# Designing an antibody against a Lentzea pentapeptide repeat protein

The target is a pentapeptide repeat-containing protein from Lentzea, possibly a single domain of it: MTLRGTRFSGRADFTGTRFGSDLDCSGVRFGGRAVFRRAWFAGAASFAGTWFRGREDFVEAAFGGESSFENTRFENTRFGHRVHAG

The starting antibody Fv, numbered sequentially along each chain: VH: QVQLVQSGGGVVQPRRSLRLSCAASGFTESTPQMHWVRQAPGKGLEWVAVIFLRRGRTYYADSVKGRFTVSRDNSKNTLYLQMNSLRAEDTSVYYCARVEDPFEPPEFLGFGLDTWGQGTLVTVSS VL: QPVLTQPPSASGSPGQRVTISCSGSSSYYGYTAMNWYQQLPGTAPKLLIYSNSNRPSGVPDRFSGSKSGTSASLAISGLQSEDEAVYYCAAKDIFRSNDLVFGGGTKLTVL

The predicted pose of the binder on its target:
């Protein structure tokens, strides 16, 4: 599943969503809240270069595959100053 | 049902190489990831490396990056840890471990390490 | 790098309830799920609790887990002598993409 470069103007709610394959959210712009609470990522999950303008939520998300937050931008985040790519 | 049987440990001198093996008795294509975890004598657990089996991508702890390489041989259901440029601080029991198969919900068990090998001691001393 | 902090030791008498804490460092405000491992003397670790509060098949229900914010807790009720082990919390660091992070371990002594 690829959403690369997509813009979400409002709330995006993926609470409890099961992503059975790879998820490409690279370069996505989330204008509202982006909620991945209890989401299950069975494959790779990329948020590289993603712009979270609204508050993000990854509480209790499960990452079964590789994940990336390289160069991800957080403007209104609970994560504050600890967000960095490895 | 899945068992991980390890081999290849021993005593080596600094700056030498050693290859550890981890053979799976029930290794399937749907196994999403395998890890190496080490434990120095009298110390806690330290993550070393992961291989994501579907794409073959590998990631390493900073302490071993550039010196250790994970590889696999699907024909033998075997995972390898190649350890080069060994140092005294690499002395540890090395475990291989499997993430549970997340094939279908609700089988997602939090992606914990549900199966561990028996451990292989590597001693690096002059 | 994120750190999971556990007390180095804990103790209790048979039949009692013991809790073992695990707290994230100030930079660990985003870990999503906590797993717990039991390591009996001379053996490999064993998955005890996954996804904060769930038990794999074969783990007695006297073991329970919880998580609130960046803090997690393992509780052992009806303490037995065979529960004497080292207990590790662990979480995946989603921001470093793929590192597992282990707490320092808590050695439980049954008095």

All structures and binding effects here are predicted by computation, not measured.

## The light loops and heavy CDR3

What happens to affinity when light K92R enters the starting design? Prediction: affinity rises.

In light CDR3, lysine and arginine both hydrogen-bond to the backbone of target F63 and G65 and rest against F63. Arginine's broad guanidinium group may serve those backbone oxygens better, though contacts also shift elsewhere: light Y31 gains a hydrogen bond to target E56, while heavy R57 loses its salt bridge to target E66. This variant becomes the template, the design that further replacements build on.

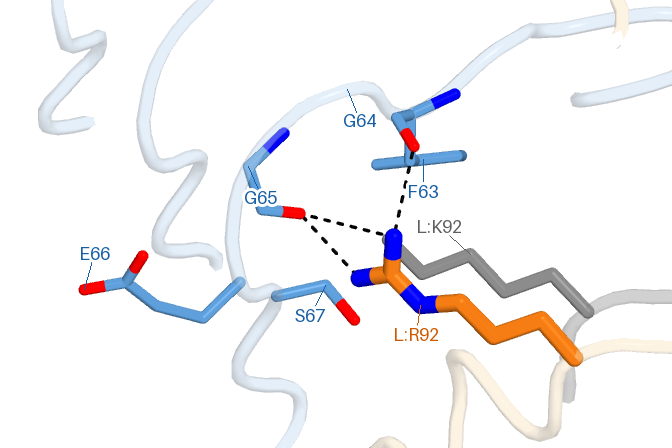
Light K92R beside target F63 through S67, with the old side chain gray, the new one orange and the target blue. Only one of the repeated predictions is pictured each time, with dashes for its possible hydrogen bonds; the text goes by what most predictions agree on, which may be fewer bonds.

Are heavy D101Y and light Y28W together likely to make the binder stickier? Prediction: yes, likely stickier.

Heavy 101, in CDR3, has no consistent target contact as either residue. Light 28, in CDR1, lies against target F79 before and after, and tryptophan offers it a larger aromatic face. Light Y31 also gains a backbone hydrogen bond with target E60. Neither replacement can be credited alone, and both join the template.

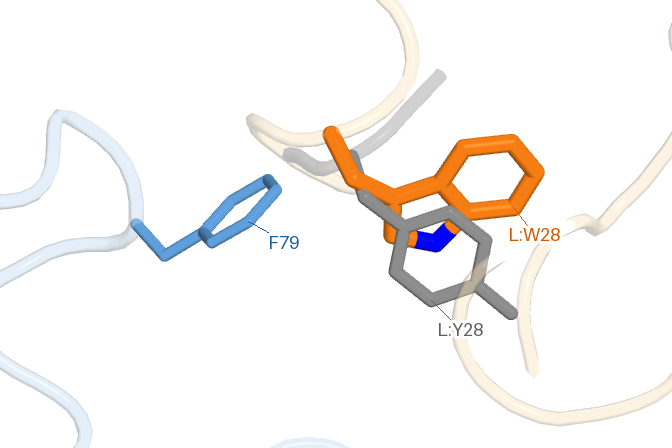
Light Y28W beside target F79.

Put plainly, does heavy F111M help or harm binding? Prediction: neither, really.

The CDR3 phenylalanine covers target W40, A62, F63 and G64, whereas methionine only grazes F63 and G64. The contacts do not explain why this costs so little. The template keeps F111.

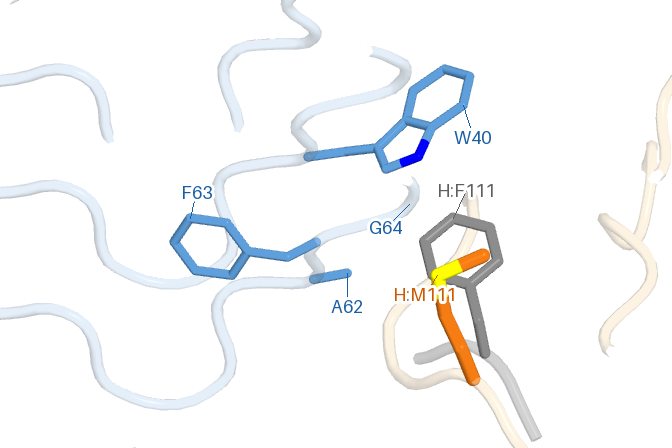
Heavy F111M with target W40, A62, F63 and G64.

Is light F95W beneficial, detrimental or neutral? Prediction: neutral.

Either ring in this CDR3 position sits against target F58 and F69. With tryptophan, light W28 loses touch with target F79, and light Y31 loses its backbone bond to target E60. The extra bulk seems tolerated but unrewarded, so F95 stays.

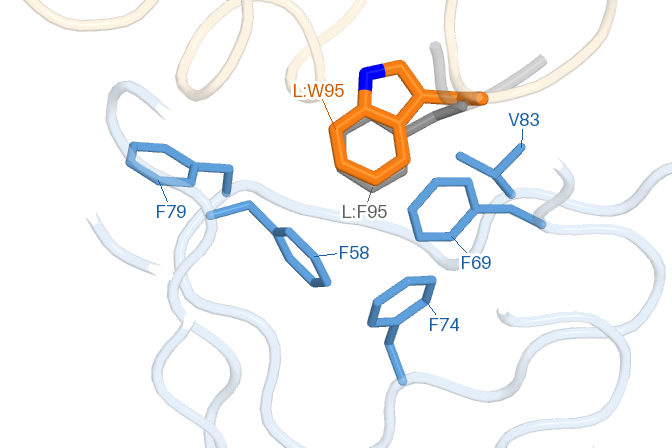
Light F95W with target F58, F69, F74, F79 and V83.

After heavy F103Y, how well does the antibody bind? Prediction: probably about as well as before.

Phenylalanine in this CDR3 position leans on target G20 and A42. Tyrosine gives that up for a backbone hydrogen bond to target R18, apparently an even trade. The template is unchanged.

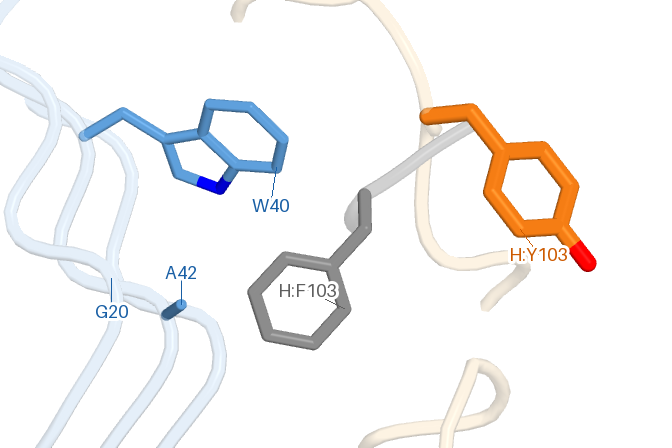
Heavy F103Y near target G20, W40 and A42.

Would you expect light D93E to help the binder engage the target? Prediction: yes, it should help.

Neither acid holds a lasting target contact, and light Y31 even loses its backbone bond to target E60, so contacts do not account for the gain. The longer side chain might support the CDR3 loop between light R92 and I94, but that is conjecture. E93 enters the template.

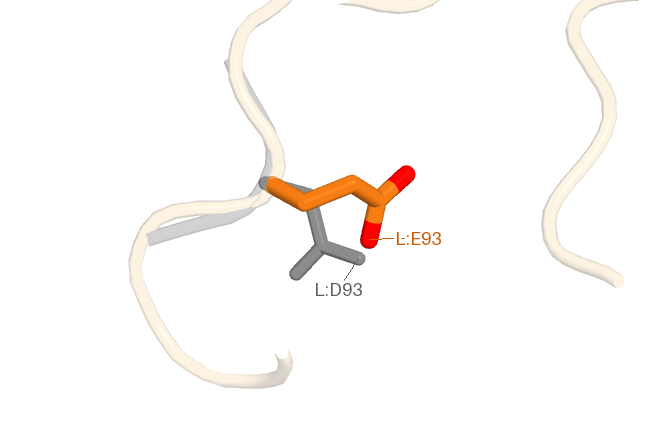
Light D93E, with no target residue near enough to draw.

## Heavy CDR2 and light CDR3

What does heavy F52L do to affinity? Prediction: affinity falls sharply.

The CDR2 phenylalanine lies across target G65 and E66. With leucine, the complex cannot be modelled reliably, so its new contacts are unknown. Glycine leaves the backbone exposed, and a flat ring plausibly covers it better than a branched chain can. F52 stays.

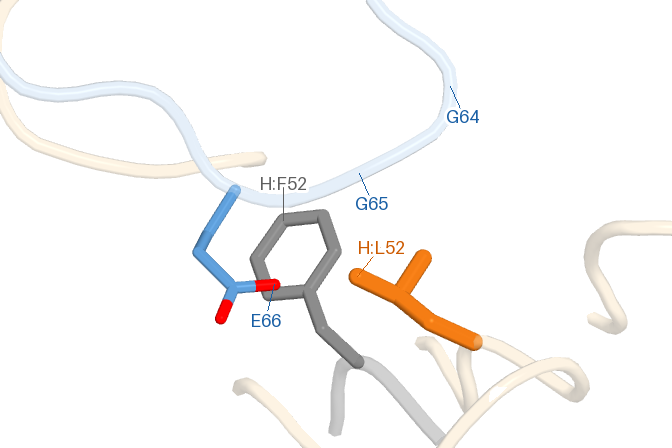
Heavy F52L beside target G64, G65 and E66.

Is light F95M likely to make the binder stickier? Prediction: no, likely less sticky.

Methionine still reaches target F58 and F69, so the partners are the same. Since tryptophan holds its own here and methionine does not, this phenylalanine-rich patch seems to prefer a rigid aromatic ring to a flexible chain. The template retains F95.

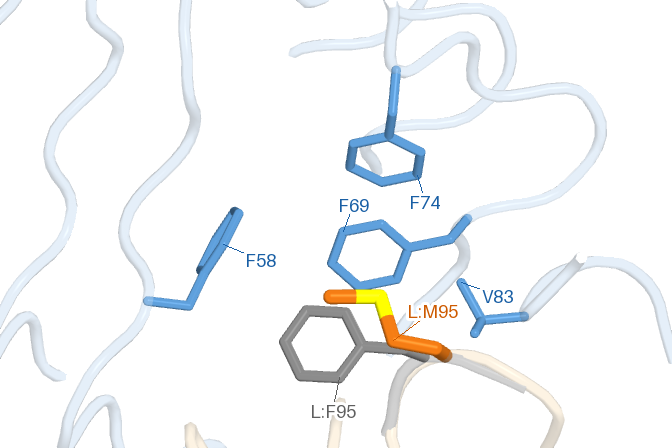
Light F95M with target F58, F69, F74 and V83.

Does going back to lysine with light R92K help or harm binding? Prediction: it harms binding considerably.

Lysine preserves the hydrogen bonds to the backbone of target F63 and G65, but heavy R54 and R55 lose their packing against target G43 and A44. Arginine may hold the whole antibody in a better position, although the local contacts do not explain so large a drop. The direction agrees with the first variant, and R92 remains.

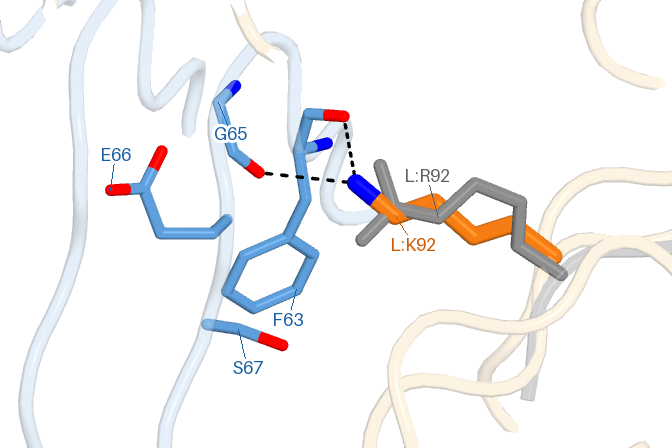
Light R92K with target F63, G65, E66 and S67.

Which label fits light N98S: beneficial, detrimental or neutral? Prediction: strongly detrimental.

This CDR3 asparagine nestles against target E66 and hydrogen-bonds to both the backbone and side chain of target S67. The serine variant yields no trustworthy bound structure. An amide can donate and accept hydrogen bonds, and serine's hydroxyl is probably too short to do the same job. N98 is kept.

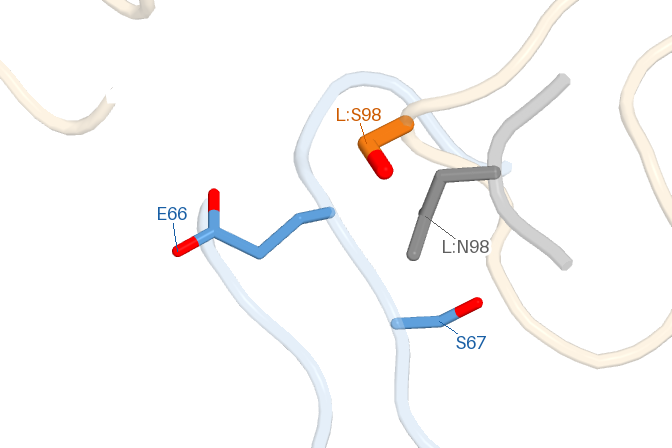
Light N98S beside target E66 and S67.

How well does the antibody bind after heavy R54D? Prediction: probably less well than before.

The CDR2 arginine forms a salt bridge with target D22 and touches G43. Aspartate instead puts a negative charge next to D22, which likely repels it. Heavy R55, Y59 and Y101 also lose contacts, and new packing by heavy P102 and light I94 evidently does not compensate. The template keeps R54.

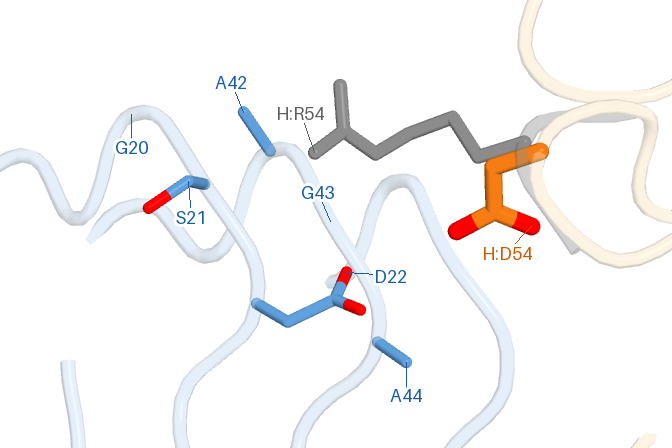
Heavy R54D with target G20 through D22 and A42 through A44.

Would you expect heavy F52D to help engagement? Prediction: no, it should hinder engagement badly.

The ring over target G65 and E66 is gone, and no dependable binding arrangement emerges. A carboxylate near E66 may add repulsion, but uncharged leucine also fares very poorly, so losing the ring is the likelier common cause. F52 again stays.

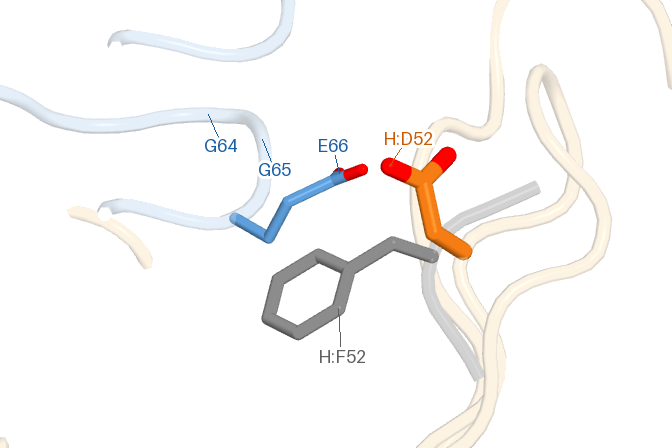
Heavy F52D, laid onto the earlier design's pose, with target G64, G65 and E66.

## Around both ends of the interface

What happens to affinity with heavy P106I and light S27R together? Prediction: affinity holds steady.

Heavy 106, in CDR3, makes no regular target contact as proline or isoleucine. Light 27, in CDR1, touches target F79 as serine or arginine, so the added charge finds no new partner. Heavy R54 and Y101 lose packing against target G43 and A42, with little net effect. Neither replacement is carried forward.

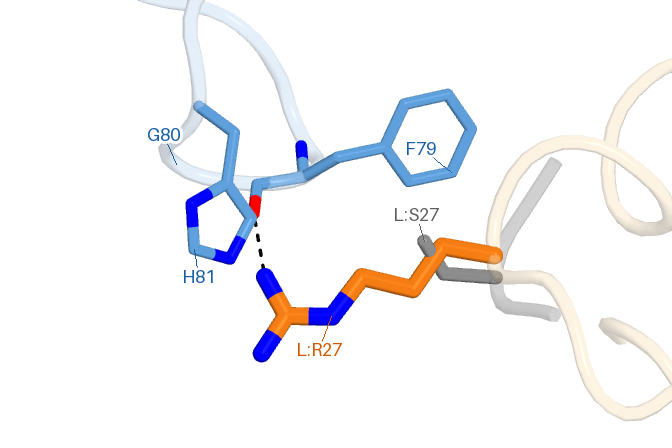
Light S27R near target F79, G80 and H81.

Is heavy R54Y likely to make the binder stickier? Prediction: no, likely less sticky.

Tyrosine rests against target D22 and G43 but cannot form the salt bridge, and heavy R55 slips off target A44. With both an acidic and a neutral replacement falling short, the positive charge appears to be what matters. R54 remains.

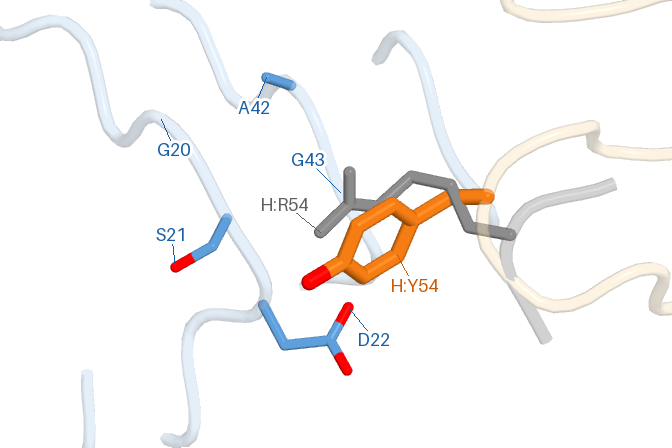
Heavy R54Y with target G20 through D22, A42 and G43.

Now that the template carries light E93, does heavy F111M help or harm? Prediction: again, neither.

Methionine keeps contact with target F63 but gives up W40, A62 and G64. The repeated result suggests that the ring's wider coverage is dispensable as long as a hydrophobic side chain remains. The template keeps F111.

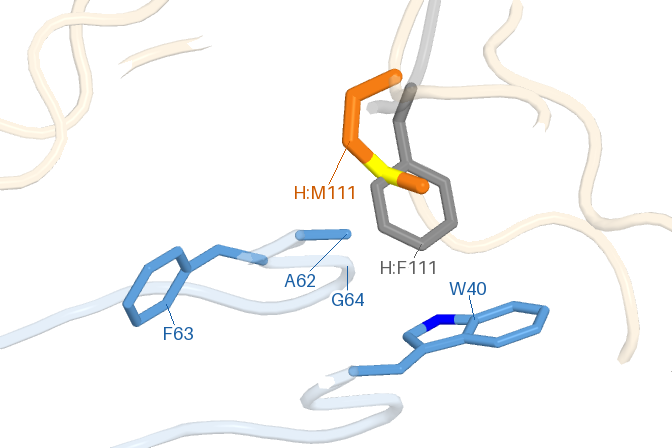
Heavy F111M with target W40, A62, F63 and G64.

Is the pairing of heavy F108Y and light N98V beneficial, detrimental or neutral? Prediction: strongly detrimental.

Heavy 108, in CDR3, has no stable target contact with either ring. Valine at light 98 still meets target E66 but loses the hydrogen bonds to S67, and heavy R54, R55 and Y101 lose contacts along target A42 to A44. The result for N98S makes valine the likelier cause, though this variant cannot separate the replacements. Both are dropped.

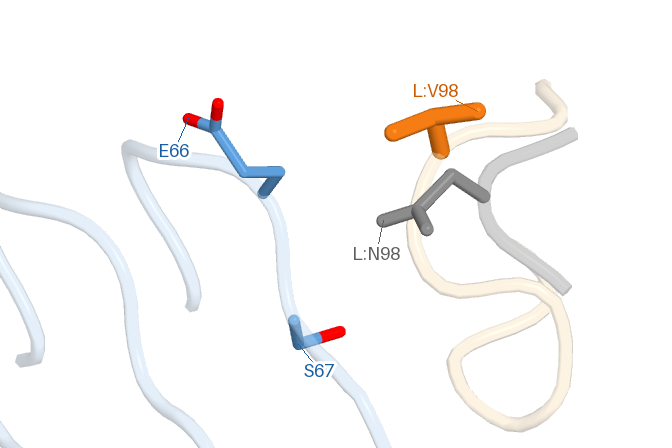
Light N98V beside target E66 and S67.

## The whole interface

The best design carries heavy D101Y and light Y28W, K92R and D93E: VH: QVQLVQSGGGVVQPRRSLRLSCAASGFTESTPQMHWVRQAPGKGLEWVAVIFLRRGRTYYADSVKGRFTVSRDNSKNTLYLQMNSLRAEDTSVYYCARVEYPFEPPEFLGFGLDTWGQGTLVTVSS VL: QPVLTQPPSASGSPGQRVTISCSGSSSWYGYTAMNWYQQLPGTAPKLLIYSNSNRPSGVPDRFSGSKSGTSASLAISGLQSEDEAVYYCAAREIFRSNDLVFGGGTKLTVL

It is predicted to bind far better than the starting design, with moderate confidence in the modelled interface. In that model, heavy Y101 does reach the target, packing against W40 and A42 and hydrogen-bonding to the A42 backbone. Light W28 touches target F74, F79 and V83, next to light Y31, which lies along target E56 to V59.

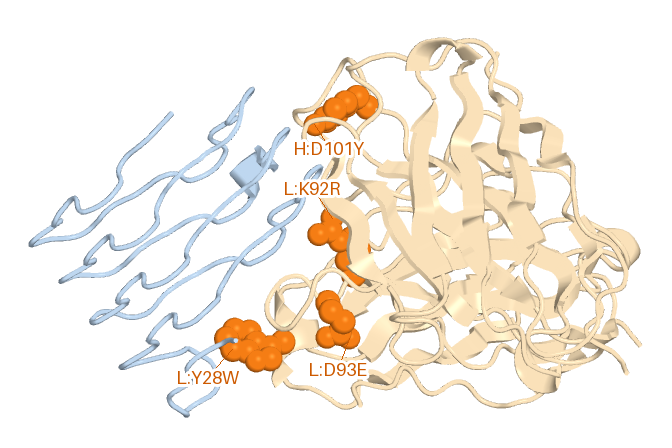
The final complex, target pale blue and binder pale orange, with side chains that differ from the start as orange spheres.

## What this target wants

The predictions favor a close fit to the target loop from F63 to S67: arginine at light 92 for the backbone oxygens, asparagine at light 98 for S67, and phenylalanine at heavy 52 over G65 and E66. Replacing these accompanies the largest predicted losses, even when the change looks conservative.

Beyond that loop, they favor a positive charge at heavy 54 facing target D22 and an aromatic ring at light 95 against target F58 and F69. Light W28 and heavy Y101 are favored as a pair, and light E93 for reasons the contacts leave open. Heavy 103 accepts tyrosine and heavy 111 accepts methionine, without gain.

The changes predicted to be worth avoiding are leucine or aspartate at heavy 52, aspartate or tyrosine at heavy 54, lysine at light 92, methionine at light 95, and serine or probably valine at light 98.